# Comparing edits to a minibinder against a Lactobacillales minor capsid protein

The target is a minor capsid protein from Lactobacillales, or possibly one domain of it.

Target sequence: MRMPKPPIEMLNETVGYLEYIGEGDYNKREYGDEQTIHHVRIDRSSKYSWNGKSKEIQYKAAVLCYQGVTTPLPNFKEQSILRFDGVDHVIVNVIPNKEPFKDALYSVELEVL

Starting binder sequence: SAEYERRMAKVQEQNRPKRERLEELAKMIIKVQAKLNKDPGNEKLAKEFSKLMDEHFRIKKEIDASVAAVN

The two are predicted to dock like this:
Amino acid sequence: MRMPKPPIEMLNETVGYLEYIGEGDYNKREYGDEQTIHHVRIDRSSKYSWNGKSKEIQYKAAVLCYQGVTTPLPNFKEQSILRFDGVDHVIVNVIPNKEPFKDALYSVELEVL
Amino acid sequence: SAEYERRMAKVQEQNRPKRERLEELAKMIIKVQAKLNKDPGNEKLAKEFSKLMDEHFRIKKEIDASVAAVN
């Protein structure tokens, strides 16, 4: 039994993905060529946490990708750039979720700044 | 298990100053990133962004390692 996935019309956004390669000469961050990732959902609700003094931001948005729907679905890397809404966002967490009854990827959540 | 949860709670309390620094870095990264989006060729901003990103992910790696060490 497989978990049902969101309808494709709920995965109607597109993002650019630029994979972090590393720091090249002169301590500059290097990125690969932009890949267009289709059929994602962008949850623009920022997440905050309480640090004992004030409410602090954890990330600005979450980008939700689903195996078998989102295409292409690369092995996303932390520090990479997601480009959407006309701006660049850095990936600070990559959270894979597996199917409940088999060892298979269900979705990936990308938390961005 | 209760023992695992107690060990994890202790580790997360020890990580509190590091998580507070990560929150501070996230604010700075967002600000520098907004400036870079307006001025993408600015070498000074790119260097600042790299410094903030390096510290952020160094600290995140330290936290992840401490959590992973709990069984």

All structures and outcomes here are computed predictions, plausible but not verified by measurement.

## Round 1: Glu20Arg

Glu20Arg, in the binder's first helix, leaves predicted affinity about where it was. Neither the glutamate nor the arginine keeps up a contact with the target, which probably explains why reversing the charge matters so little. The starting sequence remains the working design.

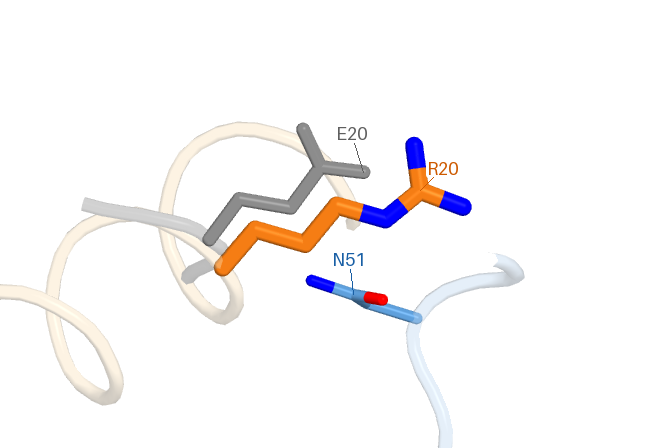
Binder edit Glu20Arg with target Asn51, showing the old side chain in gray, the new one in orange and the target residue in blue. Throughout, dashed lines are the polar contacts of just the one model drawn; the text counts only contacts that most of the models share.

## Round 2: Glu23Ser

With Glu23Ser, one turn further along helix 1, the modelled interface improves greatly. The glutamate hydrogen-bonds to target Ser49 but also lies against target Glu56, putting two acids together. Serine still rests on Glu56 and makes a hydrogen bond to the backbone of target Ile57, in a strand.

A short hydroxyl side chain probably lets the helix sit more snugly against that strand. Binder Glu20 now lies near the like charge of target Glu56, but any cost is outweighed. Ser23 enters the working design.

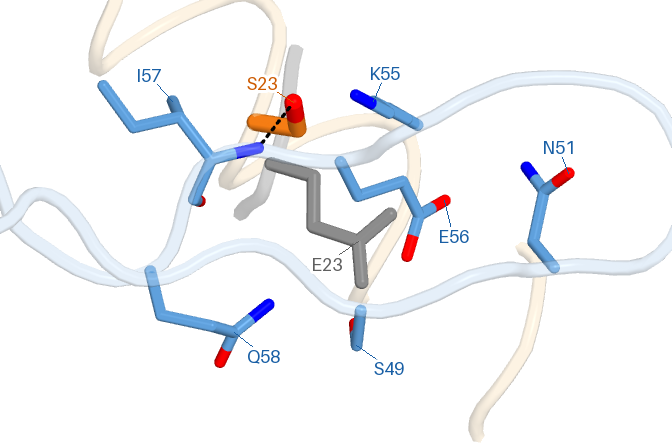
Binder edit Glu23Ser among target Ser49, Asn51, Glu56 and Ile57.

## Round 3: Arg19Glu

Arg19Glu, also in helix 1, is predicted to weaken binding. Both side chains only graze target Glu56. Further along, binder Gln33 gains contact with target His89 and binder Asn37 bonds to the backbone of target Asp88, so the contacts alone don't explain the decline. One plausible cause is electrostatic, since an acid replaces a base near an acidic target residue. Arg19 stays.

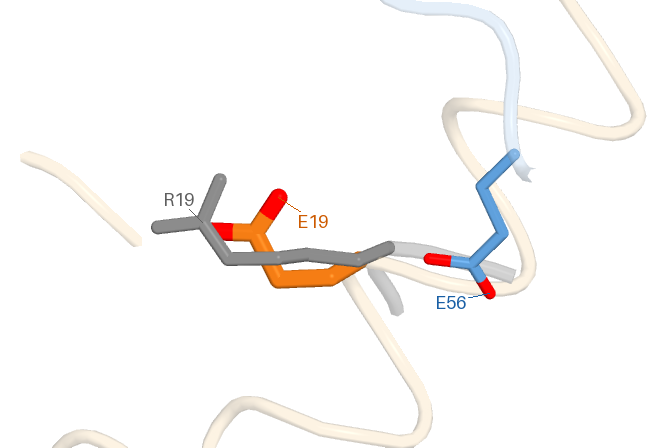
Binder edit Arg19Glu beside target Glu56.

## Round 4: Ile29Ala

Predicted affinity is much lower with Ile29Ala in helix 1. Isoleucine sits against Leu113, the last residue of the target sequence, while alanine makes no lasting contact. The losses spread: binder Ile30 also leaves Leu113, binder Phe49 comes off target Arg29, and binder Ser50 loses a hydrogen bond to target Glu23.

The branched hydrophobic side chain seems to help seat both helices, a job for which a methyl group is too small. The working design keeps Ile29.

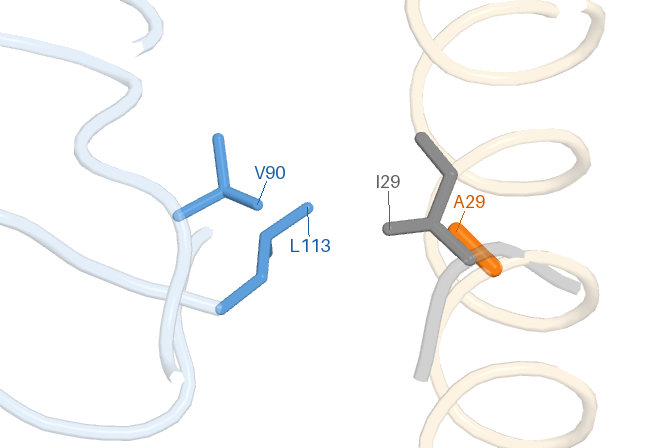
Binder edit Ile29Ala with target Val90 and Leu113.

## Round 5: Gln33Met

The next edit in helix 1 is Gln33Met, and the modelled interface deteriorates sharply. Glutamine hydrogen-bonds to the backbone of target Asp88. Methionine has a similar reach but lacks the amide, so losing that polar anchor is a reasonable explanation. The variant cannot be placed reliably on the target, however, which leaves its own contacts unknown. Gln33 is retained.

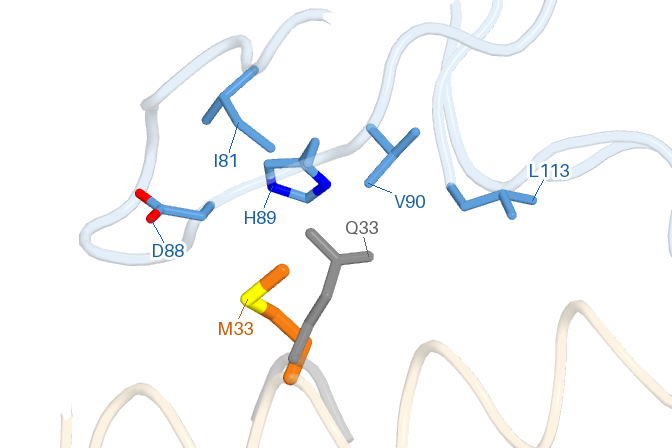
Binder edit Gln33Met, with the variant laid onto the working design's pose, near target Asp88, His89, Val90 and Leu113.

## Round 6: Arg19Lys

Arg19Lys makes no appreciable difference to predicted binding. Lysine, like arginine, just brushes target Glu56. Taken with round 3, this suggests that charge matters more than exact shape at this peripheral position. The working design is unchanged.

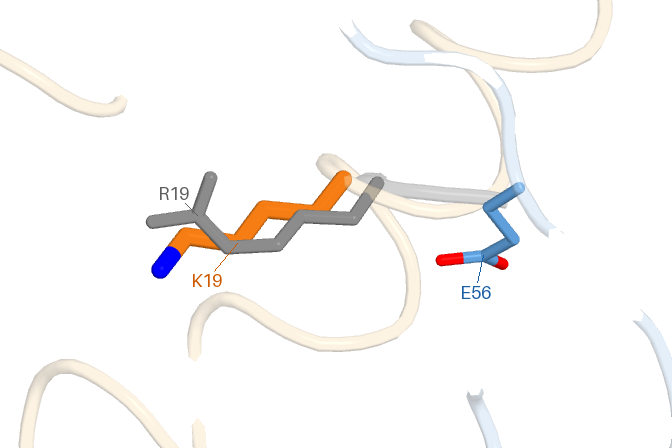
Binder edit Arg19Lys beside target Glu56.

## Round 7: Phe57Val

Phe57Val, in helix 2, is predicted to strengthen binding. The phenylalanine ring spans target Glu78, Gln79 and Val92, whereas valine touches only Gln79. The gains appear on the other helix, where binder Gln33 now hydrogen-bonds to the backbone of target Val90 and Leu113, and binder Asn37 to the backbone of target Asp88.

The bulky ring may have been holding the binder in a less favorable position, so that giving up local packing lets helix 1 settle. Val57 is carried forward alongside Ser23.

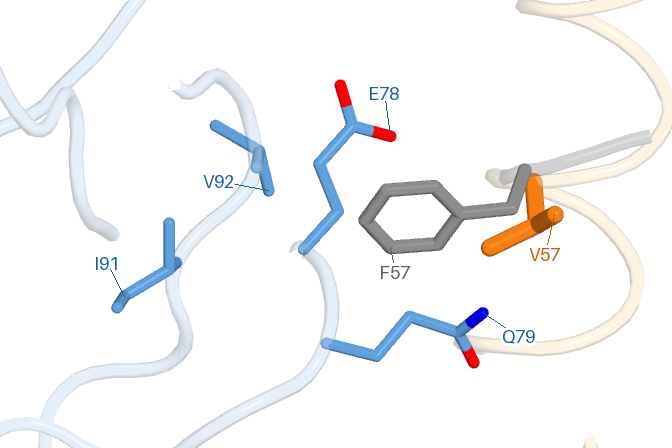
Binder edit Phe57Val with target Glu78, Gln79, Ile91 and Val92.

## Round 8: Asn37Val

Asn37Val, near the end of helix 1, lowers predicted affinity by a large margin. Both residues lean on target Val87, but valine's side chain cannot reproduce the hydrogen bond to the backbone of target Asp88. Binder Gln33 also loses its packing against target Val90.

The missing amide may be only part of the cost, since a beta-branched residue could also disturb the helix end and its neighbors. The working design keeps Asn37.

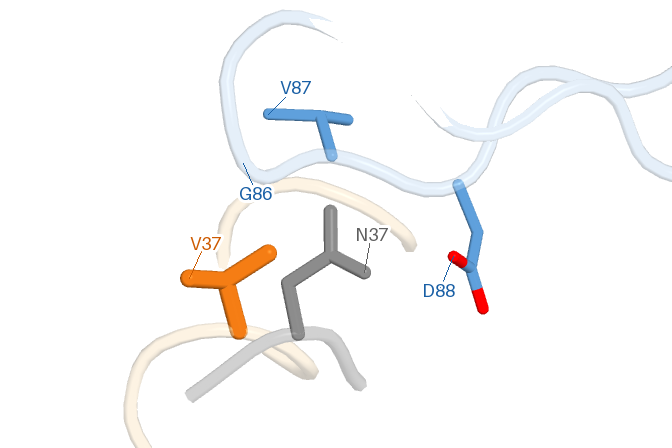
Binder edit Asn37Val next to target Gly86, Val87 and Asp88.

## Round 9: Ser23Glu

Ser23Glu restores the starting residue, now with Val57 present, and the modelled interface deteriorates. The binder adopts a different pose, in which Glu23 forms a salt bridge with target Arg41 in place of serine's contacts with target Glu56 and Ile57.

That salt bridge belongs to another arrangement and is no gain at the original site. The shift fits the idea that a long acid is poorly accommodated beside Glu56. Ser23 stays.

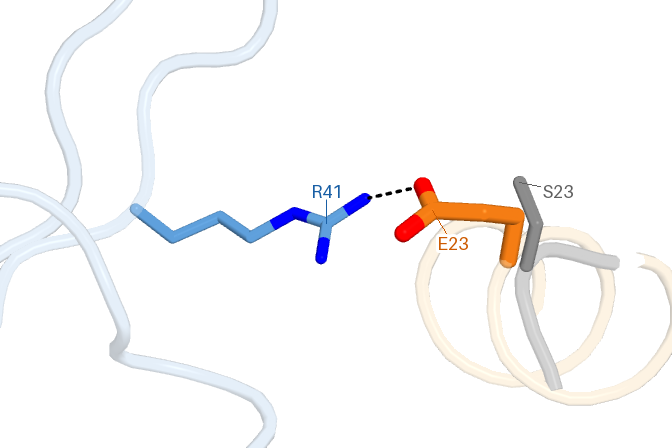
Binder edit Ser23Glu near target Arg41, with the earlier binder laid onto the new pose.

## Round 10: His56Phe

His56Phe in helix 2 is predicted to weaken binding considerably. Histidine rests on target Val92, but the variant docks differently, with phenylalanine against target Glu9 and Met10. A hydrophobic ring might seem a natural partner for valine, and the contacts don't reveal why the pose changes. Histidine's smaller size or its polarity may matter. The edit is dropped.

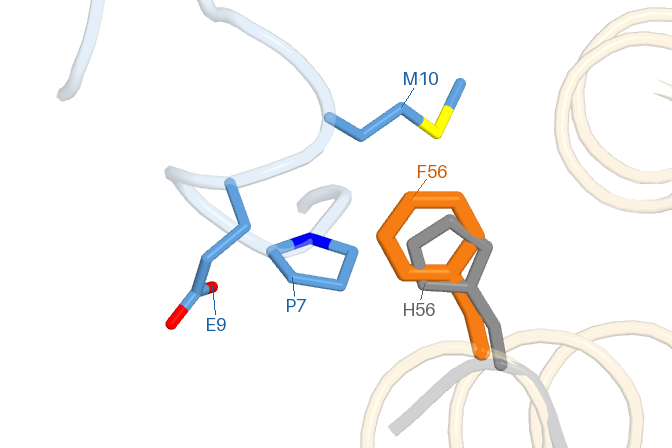
Binder edit His56Phe near target Pro7, Glu9 and Met10, with the earlier binder laid onto the new pose.

## Round 11: Ser50Ala and Val57Glu

Two helix 2 edits come together, Ser50Ala and Val57Glu, and predicted affinity is far lower. Binder Ser50 hydrogen-bonds to target Glu23, Arg29 and the backbone of Asn27, besides lying against Arg29. Alanine preserves only the packing.

Binder Glu57 still touches target Gln79, though it brings a negative charge to the neighborhood of target Glu78. Either the lost hydroxyl or the added acid could be responsible, and this variant doesn't separate them. Neither edit is kept.

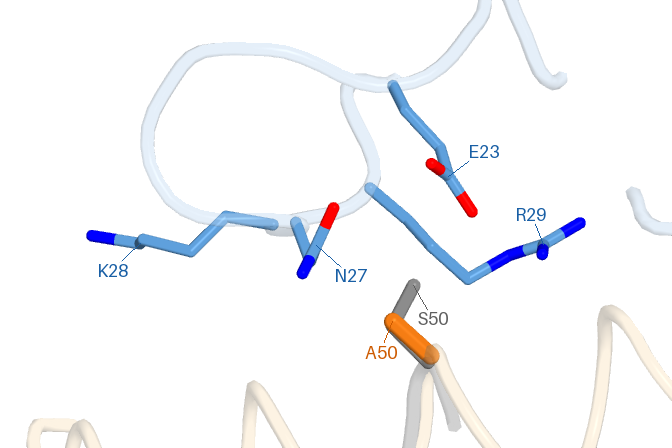
Binder edit Ser50Ala with target Glu23, Asn27, Lys28 and Arg29.

## Round 12: Ile30Gln

Back in helix 1, Ile30Gln makes the modelled interface deteriorate. Isoleucine nestles against target Lys60 and Leu113, while glutamine retains only Leu113. Binder Gln33 also trades its bonds to the backbone of target Val90 and Leu113 for the earlier one to Asp88.

A compact nonpolar side chain probably suits the leucine and the hydrocarbon stem of the lysine better, and may help keep Gln33 aligned. Ile30 remains.

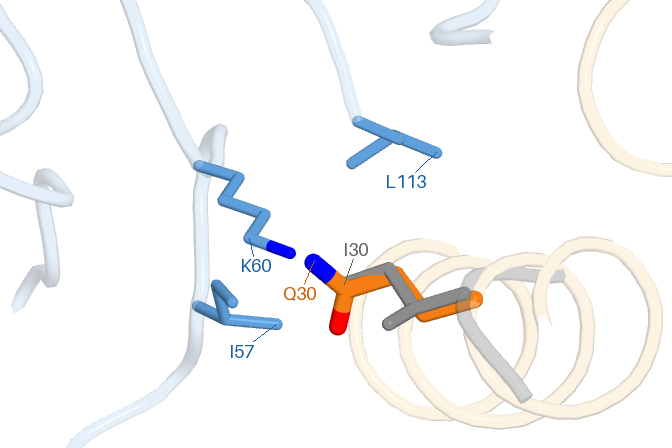
Binder edit Ile30Gln among target Ile57, Lys60 and Leu113.

## Round 13: Glu20Ala and Leu22Lys

Glu20Ala and Leu22Lys come together in helix 1, and predicted affinity is higher. Alanine gives up the glutamate's hydrogen bond to target Asn51, but it removes a negative charge near target Glu56 and keeps the bond from its own backbone to that residue. Binder Leu22 has no persistent partner, and Lys22 only skims target Gln58.

Elsewhere, binder Gln33 loses packing on target Val90 and binder Asn37 loses its bond to the backbone of target Asp88. Reduced repulsion around Glu56 may outweigh these losses, although neither edit can be credited alone. Both join the working design.

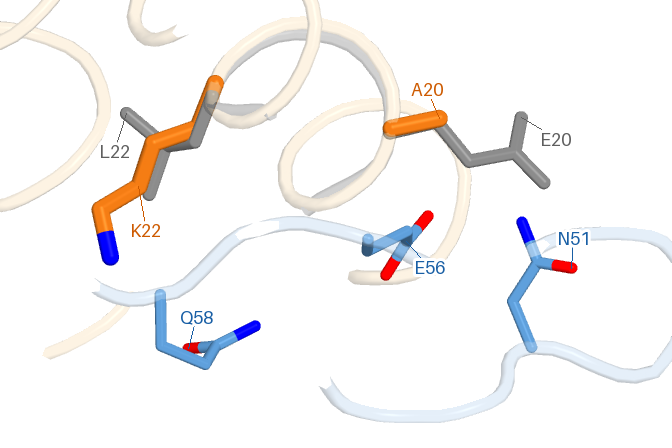
Binder edits Glu20Ala and Leu22Lys with target Asn51, Glu56 and Gln58.

## Round 14: Ser50Tyr

With Ser50Tyr in helix 2, the modelled interface deteriorates severely. Serine ties together target Glu23, Asn27 and Arg29, while the tyrosine variant yields no trustworthy placement on the target. Tyrosine has a hydroxyl too, but carries it at the far end of a large ring, which probably cannot fit this close polar network. Ser50 is retained.

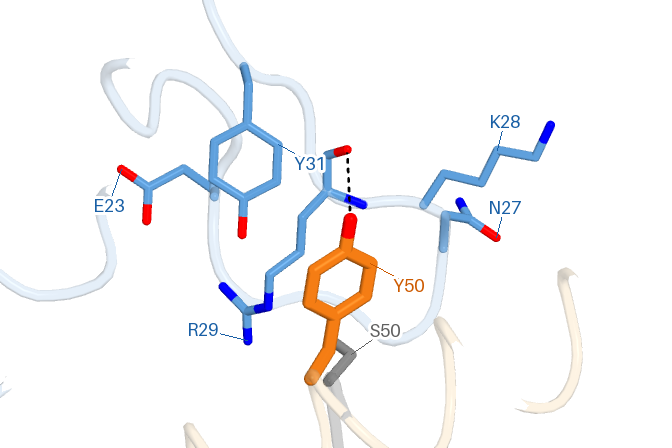
Binder edit Ser50Tyr with target Glu23, Asn27, Arg29 and Tyr31.

## Round 15: Asp54Tyr and His56Met

Pairing Asp54Tyr with His56Met in helix 2 is predicted to weaken binding greatly. Binder Asp54 forms a salt bridge with target Arg29 despite lying near target Glu23, whereas tyrosine hardly meets the arginine. Methionine exchanges histidine's packing on target Val92 for a glancing contact with target Leu113.

Binder Ser50 also loses its bonds to target Glu23 and Arg29. Disruption around Arg29 is a likely contributor, but each edit's share is unknown. Both are discarded.

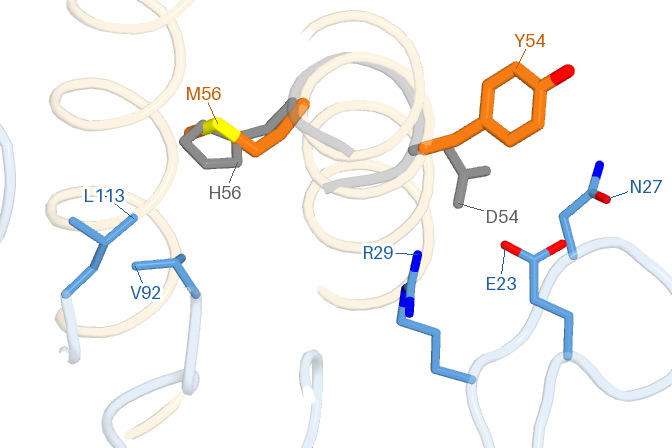
Binder edits Asp54Tyr and His56Met with target Glu23, Arg29, Val92 and Leu113.

## Round 16: Ser23Gln

Predicted affinity is lower with Ser23Gln. Like the starting glutamate, glutamine bonds to target Ser49 and lies against target Glu56, without serine's bond to the backbone of target Ile57. The backbone of binder Ala20 also loses its bond to Glu56, although binder Asn37 regains one to the backbone of target Asp88.

Since glutamine is neutral, length as well as charge appears to matter here. Ser23 stays.

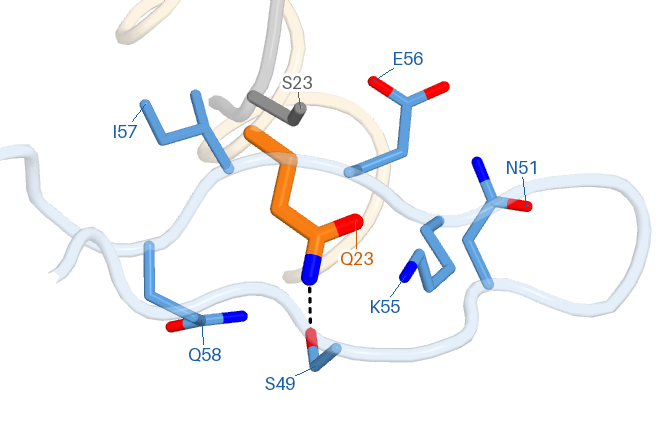
Binder edit Ser23Gln among target Ser49, Asn51, Glu56 and Ile57.

## What the target wants from a binder

The best design overall is the working design from round 13, carrying Glu20Ala, Leu22Lys, Glu23Ser and Phe57Val. Its modelled interface is confidently placed and much improved over the start.

Final binder sequence: SAEYERRMAKVQEQNRPKRARKSELAKMIIKVQAKLNKDPGNEKLAKEFSKLMDEHVRIKKEIDASVAAVN

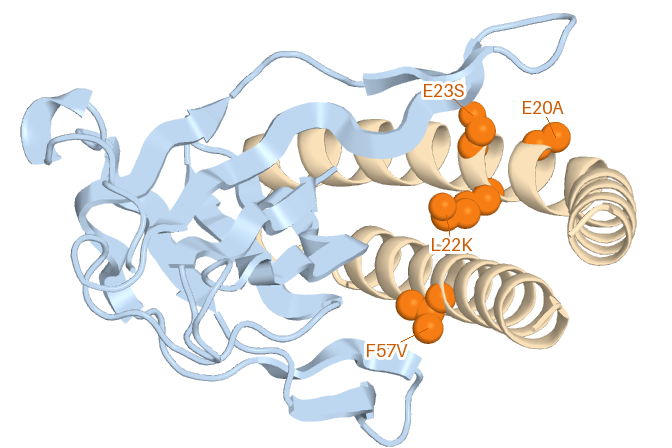
The final complex, with the target in pale blue, the binder in pale orange and side chains that differ from the start as orange spheres.

On helix 1, the predictions favor a hydrophobic center with hydrogen bonds on either side. Binder Ala26, Ile29 and Ile30 gather around target Leu113. On one side, a short serine at binder position 23 bonds to the backbone of target Ile57. On the other, amides are preferred: binder Gln33 bonds to the backbone of target Val90 and Leu113, and binder Asn37 rests on target Val87. Near target Glu56, the favored binder has a base at position 19 and the Ala20 and Lys22 pair.

On helix 2, the predictions favor a small hydroxyl at position 50 and keeping the Asp54 salt bridge, both engaging target Arg29. Binder Phe49 and Met53 pack against target Arg29 and Val90, and binder Lys60 pairs with target Glu78, though these binder positions are never varied. Histidine is preferred at position 56, against target Val92, and valine over phenylalanine at 57, against target Gln79.

The predictions argue against acids near target Glu56, long side chains at binder position 23, shrinking Ile29 or making Ile30 polar. They also disfavor hydrophobic replacements for Gln33 and Asn37, and large aromatic rings at binder positions 50, 56 and 57.